The nanobody in this run covered a mostly helical face of a CopG-family ribbon-helix-helix protein from an Anaerolineae bacterium, where hydrophobic side chains lay among many charged ones, along with the target's N-terminal tail. Structures and outcomes were all computed, with each effect judged from a predicted interface and nothing measured in the lab.

Target sequence: MKMAEATRQLNIRIPESLIEELERIATEEQMDRTSVARKLLIEGVHRWRLAHALRLYEQGRITKERAAEMAGVSIYEILDELRQRGTVAQYGLEELREDLTLLRQRYRSK

Starting nanobody, numbered sequentially like the target: DVQLVESGGGLVQAGGSLRVSCAASGRTDDIKTVGWFRQAPGKEREFVAAIFLSFDLTYYADSVKGRFTISRDSAKNTVYLQMNSLKPEDTAVYYCAATHYRSFFLVRRDYGYQYWGQGTQVTVSS

This is the structural model for those sequences.
């Protein structure tokens, strides 16, 4: 396994109300405030990358497989995201059924 | 191309502690996410904890937050699950799972993981 990536400090100023929200989240999640902030930033950057790839897919510029490659996620993450967004415009019911069948088969066969 | 072997399961009294280990071998350099799942008899397999290795970013099921800690030793290609304050409800077969994908959005879903171990039994007596 690879070592964790090196880190360095980021100095930013944020609104007091956001700090208070981070403290509430920290209490709920049983984490310290800095760990919450770090986690949310990492997730946000990766969600932006996924959203960017999906925008290209929805525009018909790339396939769903290419979108997964661009975002660095599995095809199953793309399919789950498309299901959540209700995006079926470029994707017929038969294609959706086929993709869901493959997903179920992979899940059961591990 | 990746093999996962769990160890460290056993019988422990309620309130006790146990550490289970997941040793990875094969093409381990590209593993990005390791997770723990568990399955009690007659129940669906459920998510326990996961670690995204690049950032040591961790995720926990609500039922184990504050009691369980996931960690790793990259030199040994091993991921650990430290289980404290064990309850009879924690009794299950614990499975290690891994994937070459980040799995941020499927971290809690078993279908987001490509490789699985055989499992180790954890039994918590009341």
């Amino acid at each position: 396994m690879k070592m964790a990536e090196a880190t360095r400090q980021l100095n930013i100023r944020i609104p007091e109300s956001l700090i208070e929200e981070l403290e509430r989240i920290a209490t709920e999640e049983q984490m310290d405030r800095t760990s919450v902030a770090r986690k949310l930033l990492i997730e946000g950057v990766h969600r932006w990358r996924l959203a960017h790839a999906l925008r290209l897919y929805e525009q018909g510029r790339i396939t769903k497989e290419r979108a997964a490659e661009m975002a660095g996620v599995s095809i199953y993450e793309i399919l789950d995201e498309l299901r959540q967004r209700g995006t079926v415009a470029q994707y017929g019911l038969e294609e959706l059924r086929e993709d869901l069948t493959l997903l179920r088969q992979r899940y059961r066969s591990k | 191309d990746v093999q996962l072997v769990e160890s460290g399961g056993g019988l422990v009294q309620a309130g006790g502690s146990l550490r289970v280990s997941c040793a990875a071998s094969g093409r381990t350099d590209d593993i990005k996410t390791v997770g723990w799942f568990r399955q009690a008899p007659g129940k669906e397999r459920e998510f326990v904890a996961a670690i995204f290795l690049s950032f040591d970013l961790t995720y926990y099921a609500d039922s184990v937050k504050g009691r369980f800690t996931i960690s790793r030793d990259s030199a040994k290609n091993t991921v650990y699950l430290q289980m404290n304050s064990l309850k009879p409800e924690d009794t299950a077969v614990y499975y290690c799972a891994a994937t070459h994908y980040r799995s941020f959005f499927l971290v809690r879903r078993d279908y987001g993981y490509q490789y699985w171990g055989q499992g180790t039994q954890v039994t918590v007596s009341s």

CDR2 lay against the target's K39, I42 and E43 and joined the framework in holding the tail. CDR3 reached from the target's H46 across to Y76, E77 and D80. Each mutant was compared with the baseline, the best design up to that point.

The first mutant was S54R+D56N in CDR2, where S54 made a backbone-to-backbone hydrogen bond with the target's E5 and D56 only grazed its A4. The pair was predicted to diminish binding sharply, and no reliable pose emerged. The added positive charge may have been unwelcome on a loop close to the target's R38 and K39.

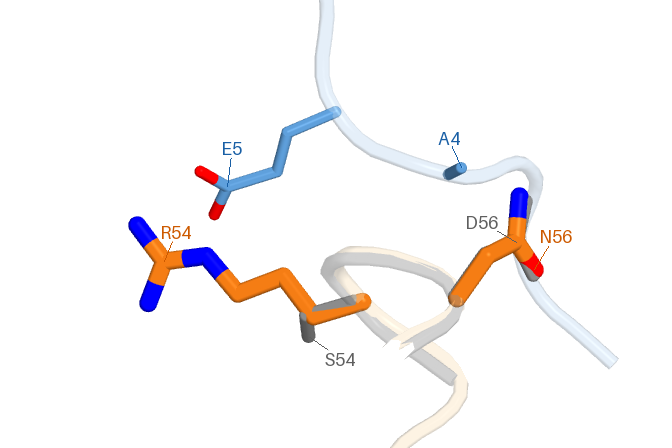
S54R+D56N laid onto the baseline pose near A4 and E5, with old side chains gray, new ones orange and target residues blue. Dashes in these pictures mark polar contacts in a single prediction; the text follows the consensus of the predictions, so the two can differ.

L57K+T58N altered the next two residues. L57 packed against the target's K39 and I42, and the backbone of T58 hydrogen-bonded to K39. This was a much poorer predicted binder, which the model could not place with confidence. A lysine would plausibly repel K39 and cover I42 poorly, although T58N may have contributed.

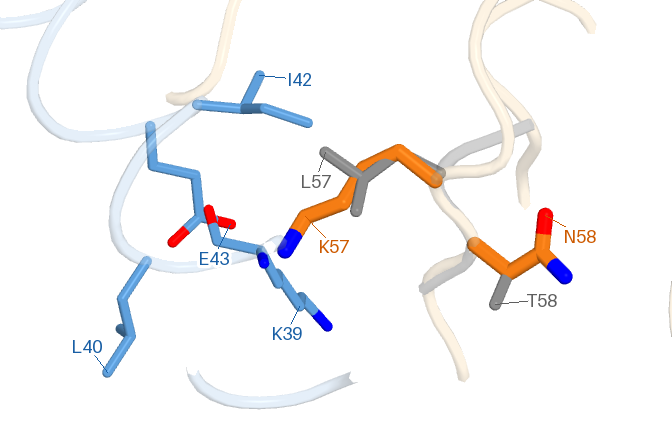
L57K+T58N superposed on the baseline pose beside target K39, I42 and E43.

F55D+F104E replaced two rings, one in CDR2 and one in CDR3, that both rested on the target's I42 and H46. The backbone of F55 also bonded to its R38. The mutant came out far behind in the prediction, with no dependable pose. Two carboxylates were probably poor substitutes, since burying charge against a hydrophobic patch is costly.

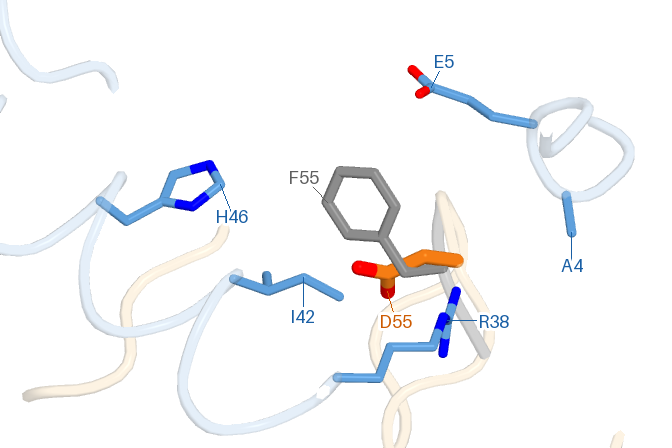
F55D overlaid on the baseline pose near target R38, I42 and H46.

In L53G+Y101V, the CDR2 leucine had packed on the target's M1 and the CDR3 tyrosine on its V73 and S74. By the model, this mutant was much less likely to bind, and its position was uncertain. Shrinking both side chains presumably removed packing at two separate sites.

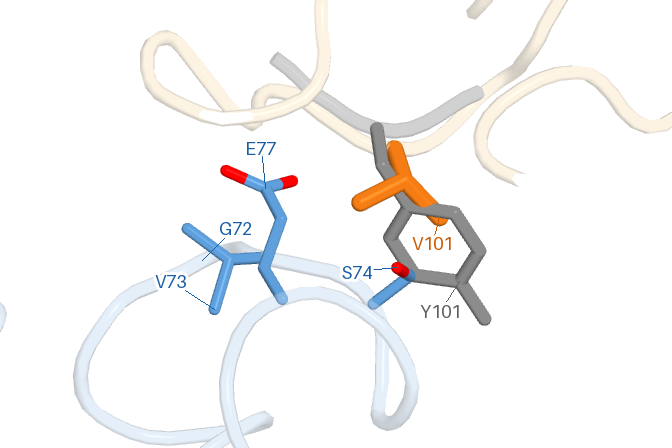
Y101V laid onto the baseline pose beside target G72, V73, S74 and E77.

S54G+L57V returned to the serine that bonded to the target's E5 and the leucine on its K39 and I42. It was a poorer predicted binder and lacked a trustworthy pose. Glycine could have loosened the loop, or valine could have been too short to fill the site.

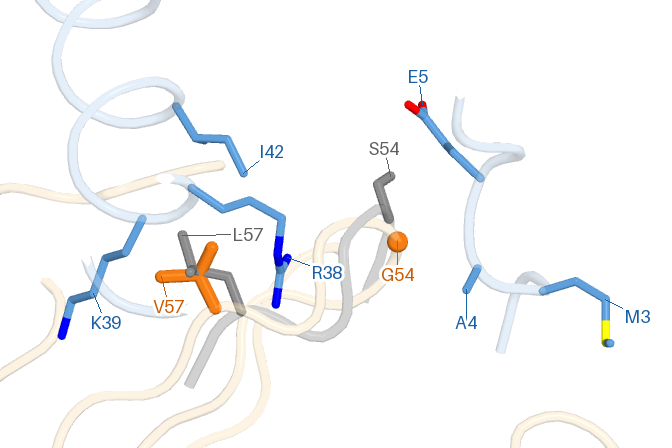
S54G+L57V with target E5, K39 and I42.

F105L changed a CDR3 ring that packed against the target's H46, R47 and L50, while its backbone bonded to E77. The mutation was predicted to diminish binding and left the pose unresolved. Since leucine is also hydrophobic, the site seemed to need the size or flat face of phenylalanine.

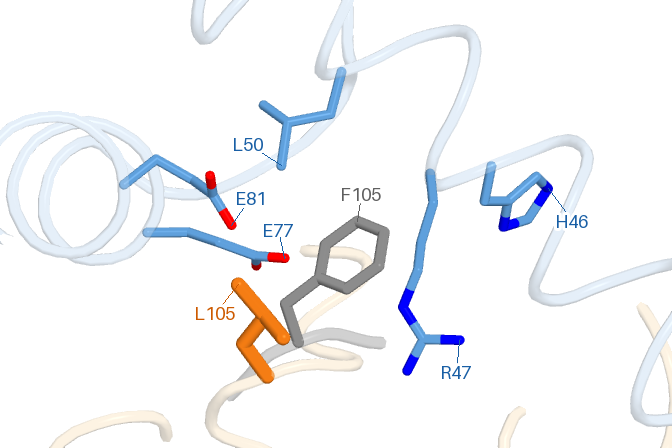
F105L among target H46, R47, L50 and E77.

Next door, L106I changed the branching of a side chain lying on the target's Y76, E77 and D80. It came out ahead in the prediction and became the baseline. Isoleucine kept all three partners. Elsewhere, the binder's D29 gained a hydrogen bond to the backbone of target M1, and its L57 lost contact with I42. The local contacts did not explain the gain.

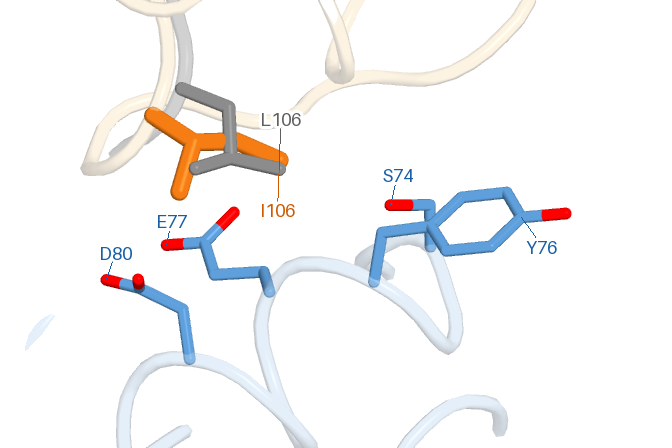
L106I against target Y76, E77 and D80.

Q114Y put a ring late in CDR3, where glutamine had just brushed the target's K110. The mutant was far less likely to bind, by the model, and had no credible pose. So marginal a contact could hardly account for that, though the bulkier residue may have disturbed the loop.

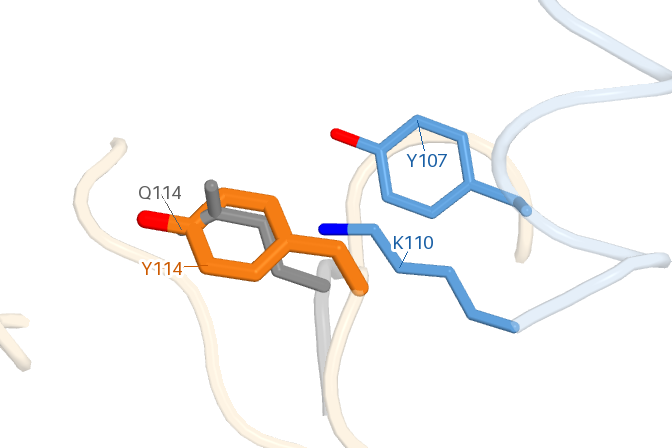
Q114Y superposed on the baseline pose near target Y107 and K110.

F55L+L57V trimmed two CDR2 side chains. F55 covered the target's I42 and H46 and made the backbone bond to R38, while L57 now touched only K39. The prediction put this mutant far behind, without a convincing pose. Both replacements were hydrophobic, so lost volume or shape was the likelier problem.

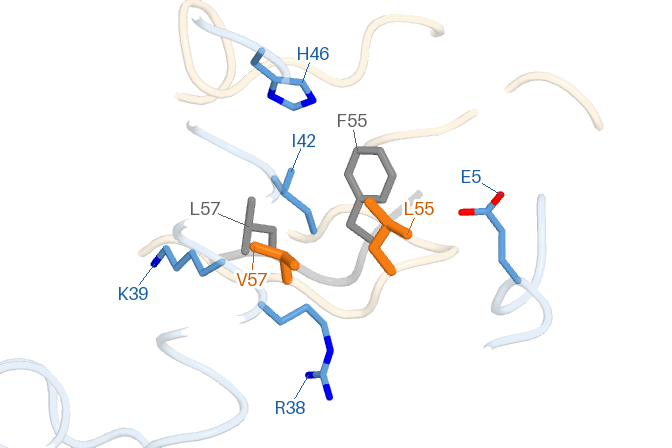
F55L+L57V beside target K39, I42 and H46.

R102Y+I106S changed two CDR3 positions. R102 sat close to the like charge of the target's R49, and I106 packed on its Y76, E77 and D80. The pair was predicted to boost binding and was carried forward. Y102 packed against the target's H46 and G72 and made a backbone-to-backbone bond with G72, while S106 hydrogen-bonded to E77. The binder's Y111 gained packing on D80, and its F105 lost packing on E77. Relieving a repulsion and offering an acidic surface a hydroxyl were both plausible benefits, but neither was tested alone.

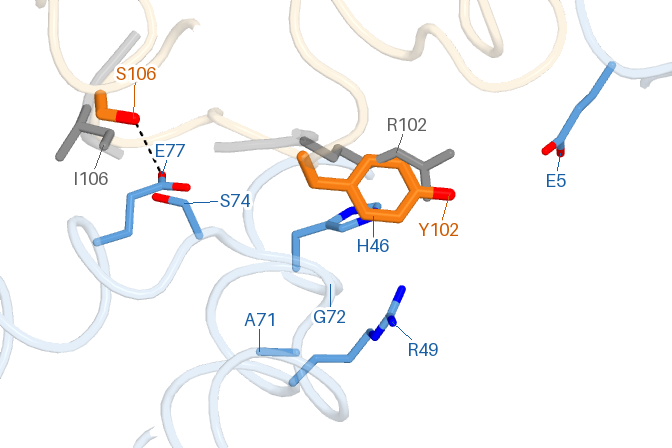
R102Y+I106S with target H46, R49, G72 and E77.

S54E+L57I revisited CDR2, where S54 both bonded to and packed on the target's E5, and L57 again touched K39 and I42. This was a better predicted binder and took over as the baseline. E54 kept the backbone bond despite bringing a like charge near E5, and I57 kept both of leucine's partners. With no contact gained, the reason was unclear. An acid may have suited the basic residues nearby, or isoleucine may have added rigidity without giving up bulk.

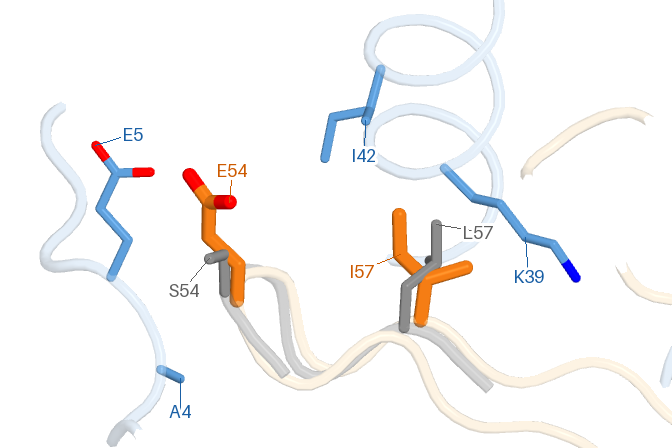
S54E+L57I beside target E5, K39 and I42.

G112M added a side chain at a CDR3 position that had no stable contact with the target. It fell behind in the prediction. Methionine packed on the target's Y76 and E77, but the binder's S106 lost its bond to E77 and its Y111 came off Y76. The new side chain apparently displaced contacts that were worth more.

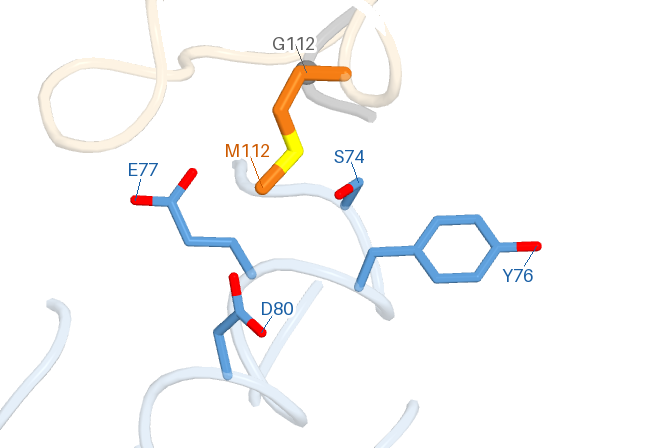
G112M near target Y76, E77 and D80.

F55Y+G112M combined that same glycine replacement with a hydroxyl on F55, which in this baseline packed on the target's I42. It too was less likely to bind, by the model. Y55 kept I42 and added packing and a hydrogen bond to H46, and M112 again lay on Y76 and E77. However, the binder's Y102 lost its hold on H46 and G72. The two tyrosines may have competed for H46, but G112M was unfavorable alone, so F55Y could not be blamed.

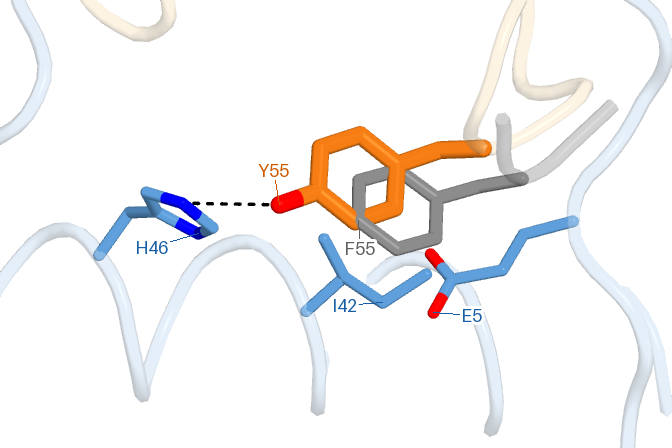
F55Y with target E5, I42 and H46.

D29S, in CDR1, replaced an aspartate that hydrogen-bonded to the backbone of the target's M1. Predicted binding was essentially unchanged, and the baseline stayed. Serine lost the bond and only skimmed the target's K2, suggesting that the bond was dispensable while other residues held the tail.

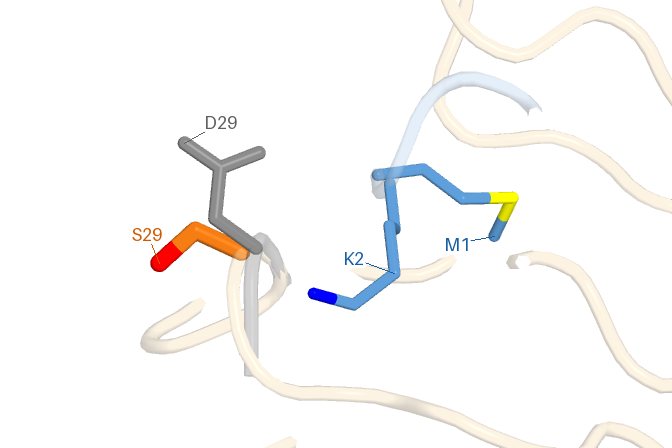
D29S beside target M1 and K2.

T99S removed a methyl group near the start of CDR3, from a residue with no persistent target contact. It was predicted to diminish binding greatly. Serine made no steady contact either, but the loop's contacts shifted. The binder's Y102 stopped packing on G72 and its F105 on H46, while S103 gained a bond to the target's E77 and F104 gained packing on E43. Threonine probably helped brace the loop in its preferred shape.

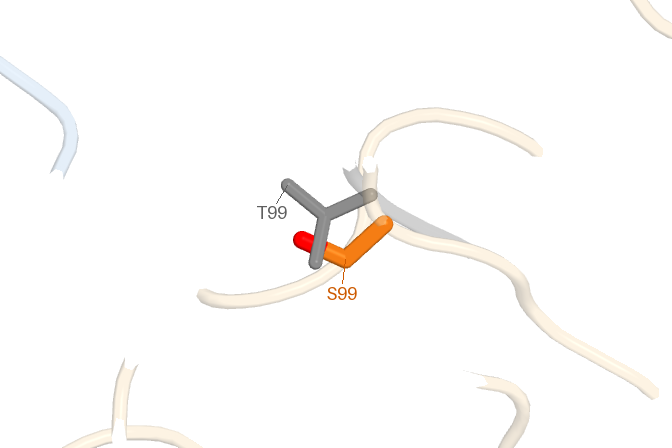
T99S, with no target residue near enough to draw.

T99S+Q114D paired that serine with an acid in place of Q114, and neither original residue touched the target steadily in this baseline. The mutant was a poorer predicted binder, though by less than T99S alone. D114 formed a salt bridge with the target's R106, which may have offset some of the loss. The binder's Y102 lost both H46 and G72, again pointing to a supporting role for T99.

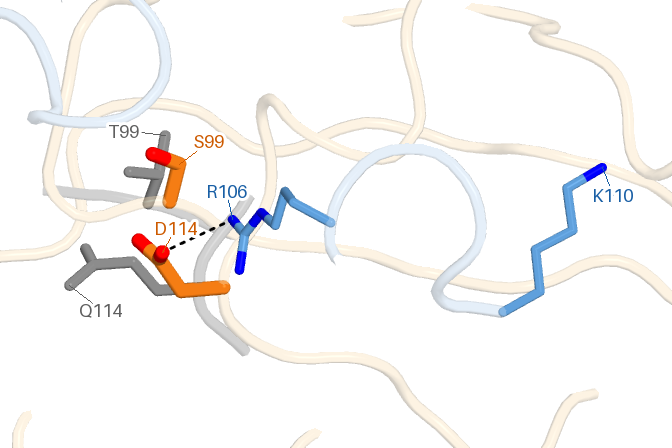
T99S+Q114D with target R106 and K110.

D30S removed a CDR1 charge that had no lasting contact with the target. It came out about level in the prediction and was not kept. Serine also stayed clear of the target, and a new salt bridge between the binder's E54 and the target's K2 brought no evident advantage.

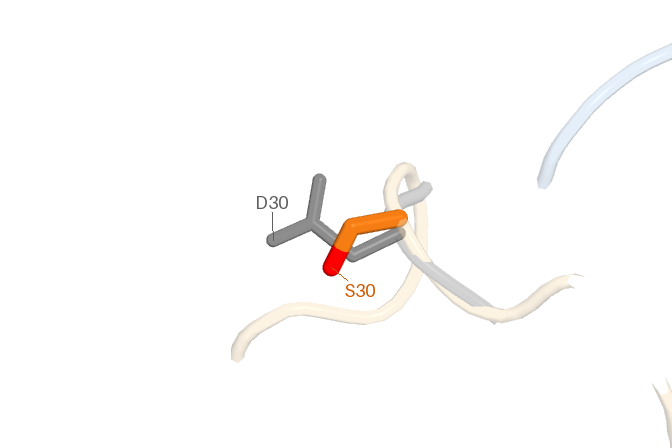
D30S, with no target residue within drawing range.

The best design overall carried S54E+L57I+R102Y+L106S, with position 106 having passed through isoleucine. It was a far better predicted binder than the starting nanobody, although the model was only moderately confident in its interface.

Final sequence: DVQLVESGGGLVQAGGSLRVSCAASGRTDDIKTVGWFRQAPGKEREFVAAIFLEFDITYYADSVKGRFTISRDSAKNTVYLQMNSLKPEDTAVYYCAATHYYSFFSVRRDYGYQYWGQGTQVTVSS

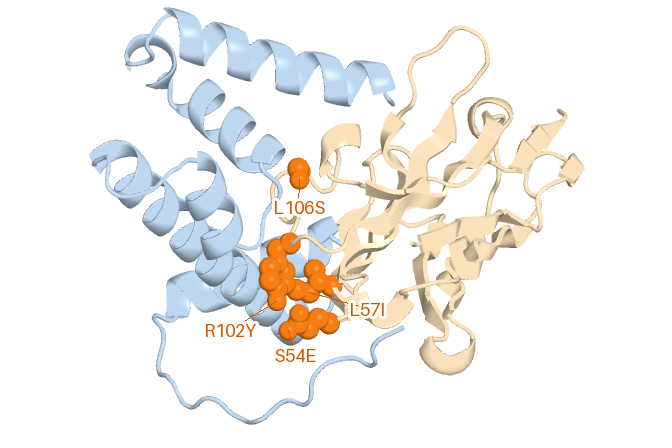
The final complex, with the target pale blue, the binder pale orange and side chains that differ from the start as orange spheres.

For this target, the predictions favored an aromatic core over I42, H46 and L50, supplied by the binder's F55, F104 and F105. The clearest evidence was at 105, where even leucine fell short. They also favored tyrosines at binder positions 101 and 102 against the target's G72 to S74, and a full-sized aliphatic residue at 57 against K39 and I42, though these preferences came from paired mutations.

Around that core, the best design met the target's E43, E77 and D80 with hydroxyls from Y59, S106 and Y111. It held the target's tail with L53, framework residues and a backbone bond from position 54, where glutamate was accommodated. The binder's D29 and D30 could each become serine with little predicted effect.

The predictions argued against acids on the hydrophobic patch, smaller side chains at the packing positions, and positive charge near the target's K39 or R49. They also favored keeping T99 and G112 and avoiding a ring at 114, since binder residues that scarcely touched the target still seemed to determine how CDR3 met it.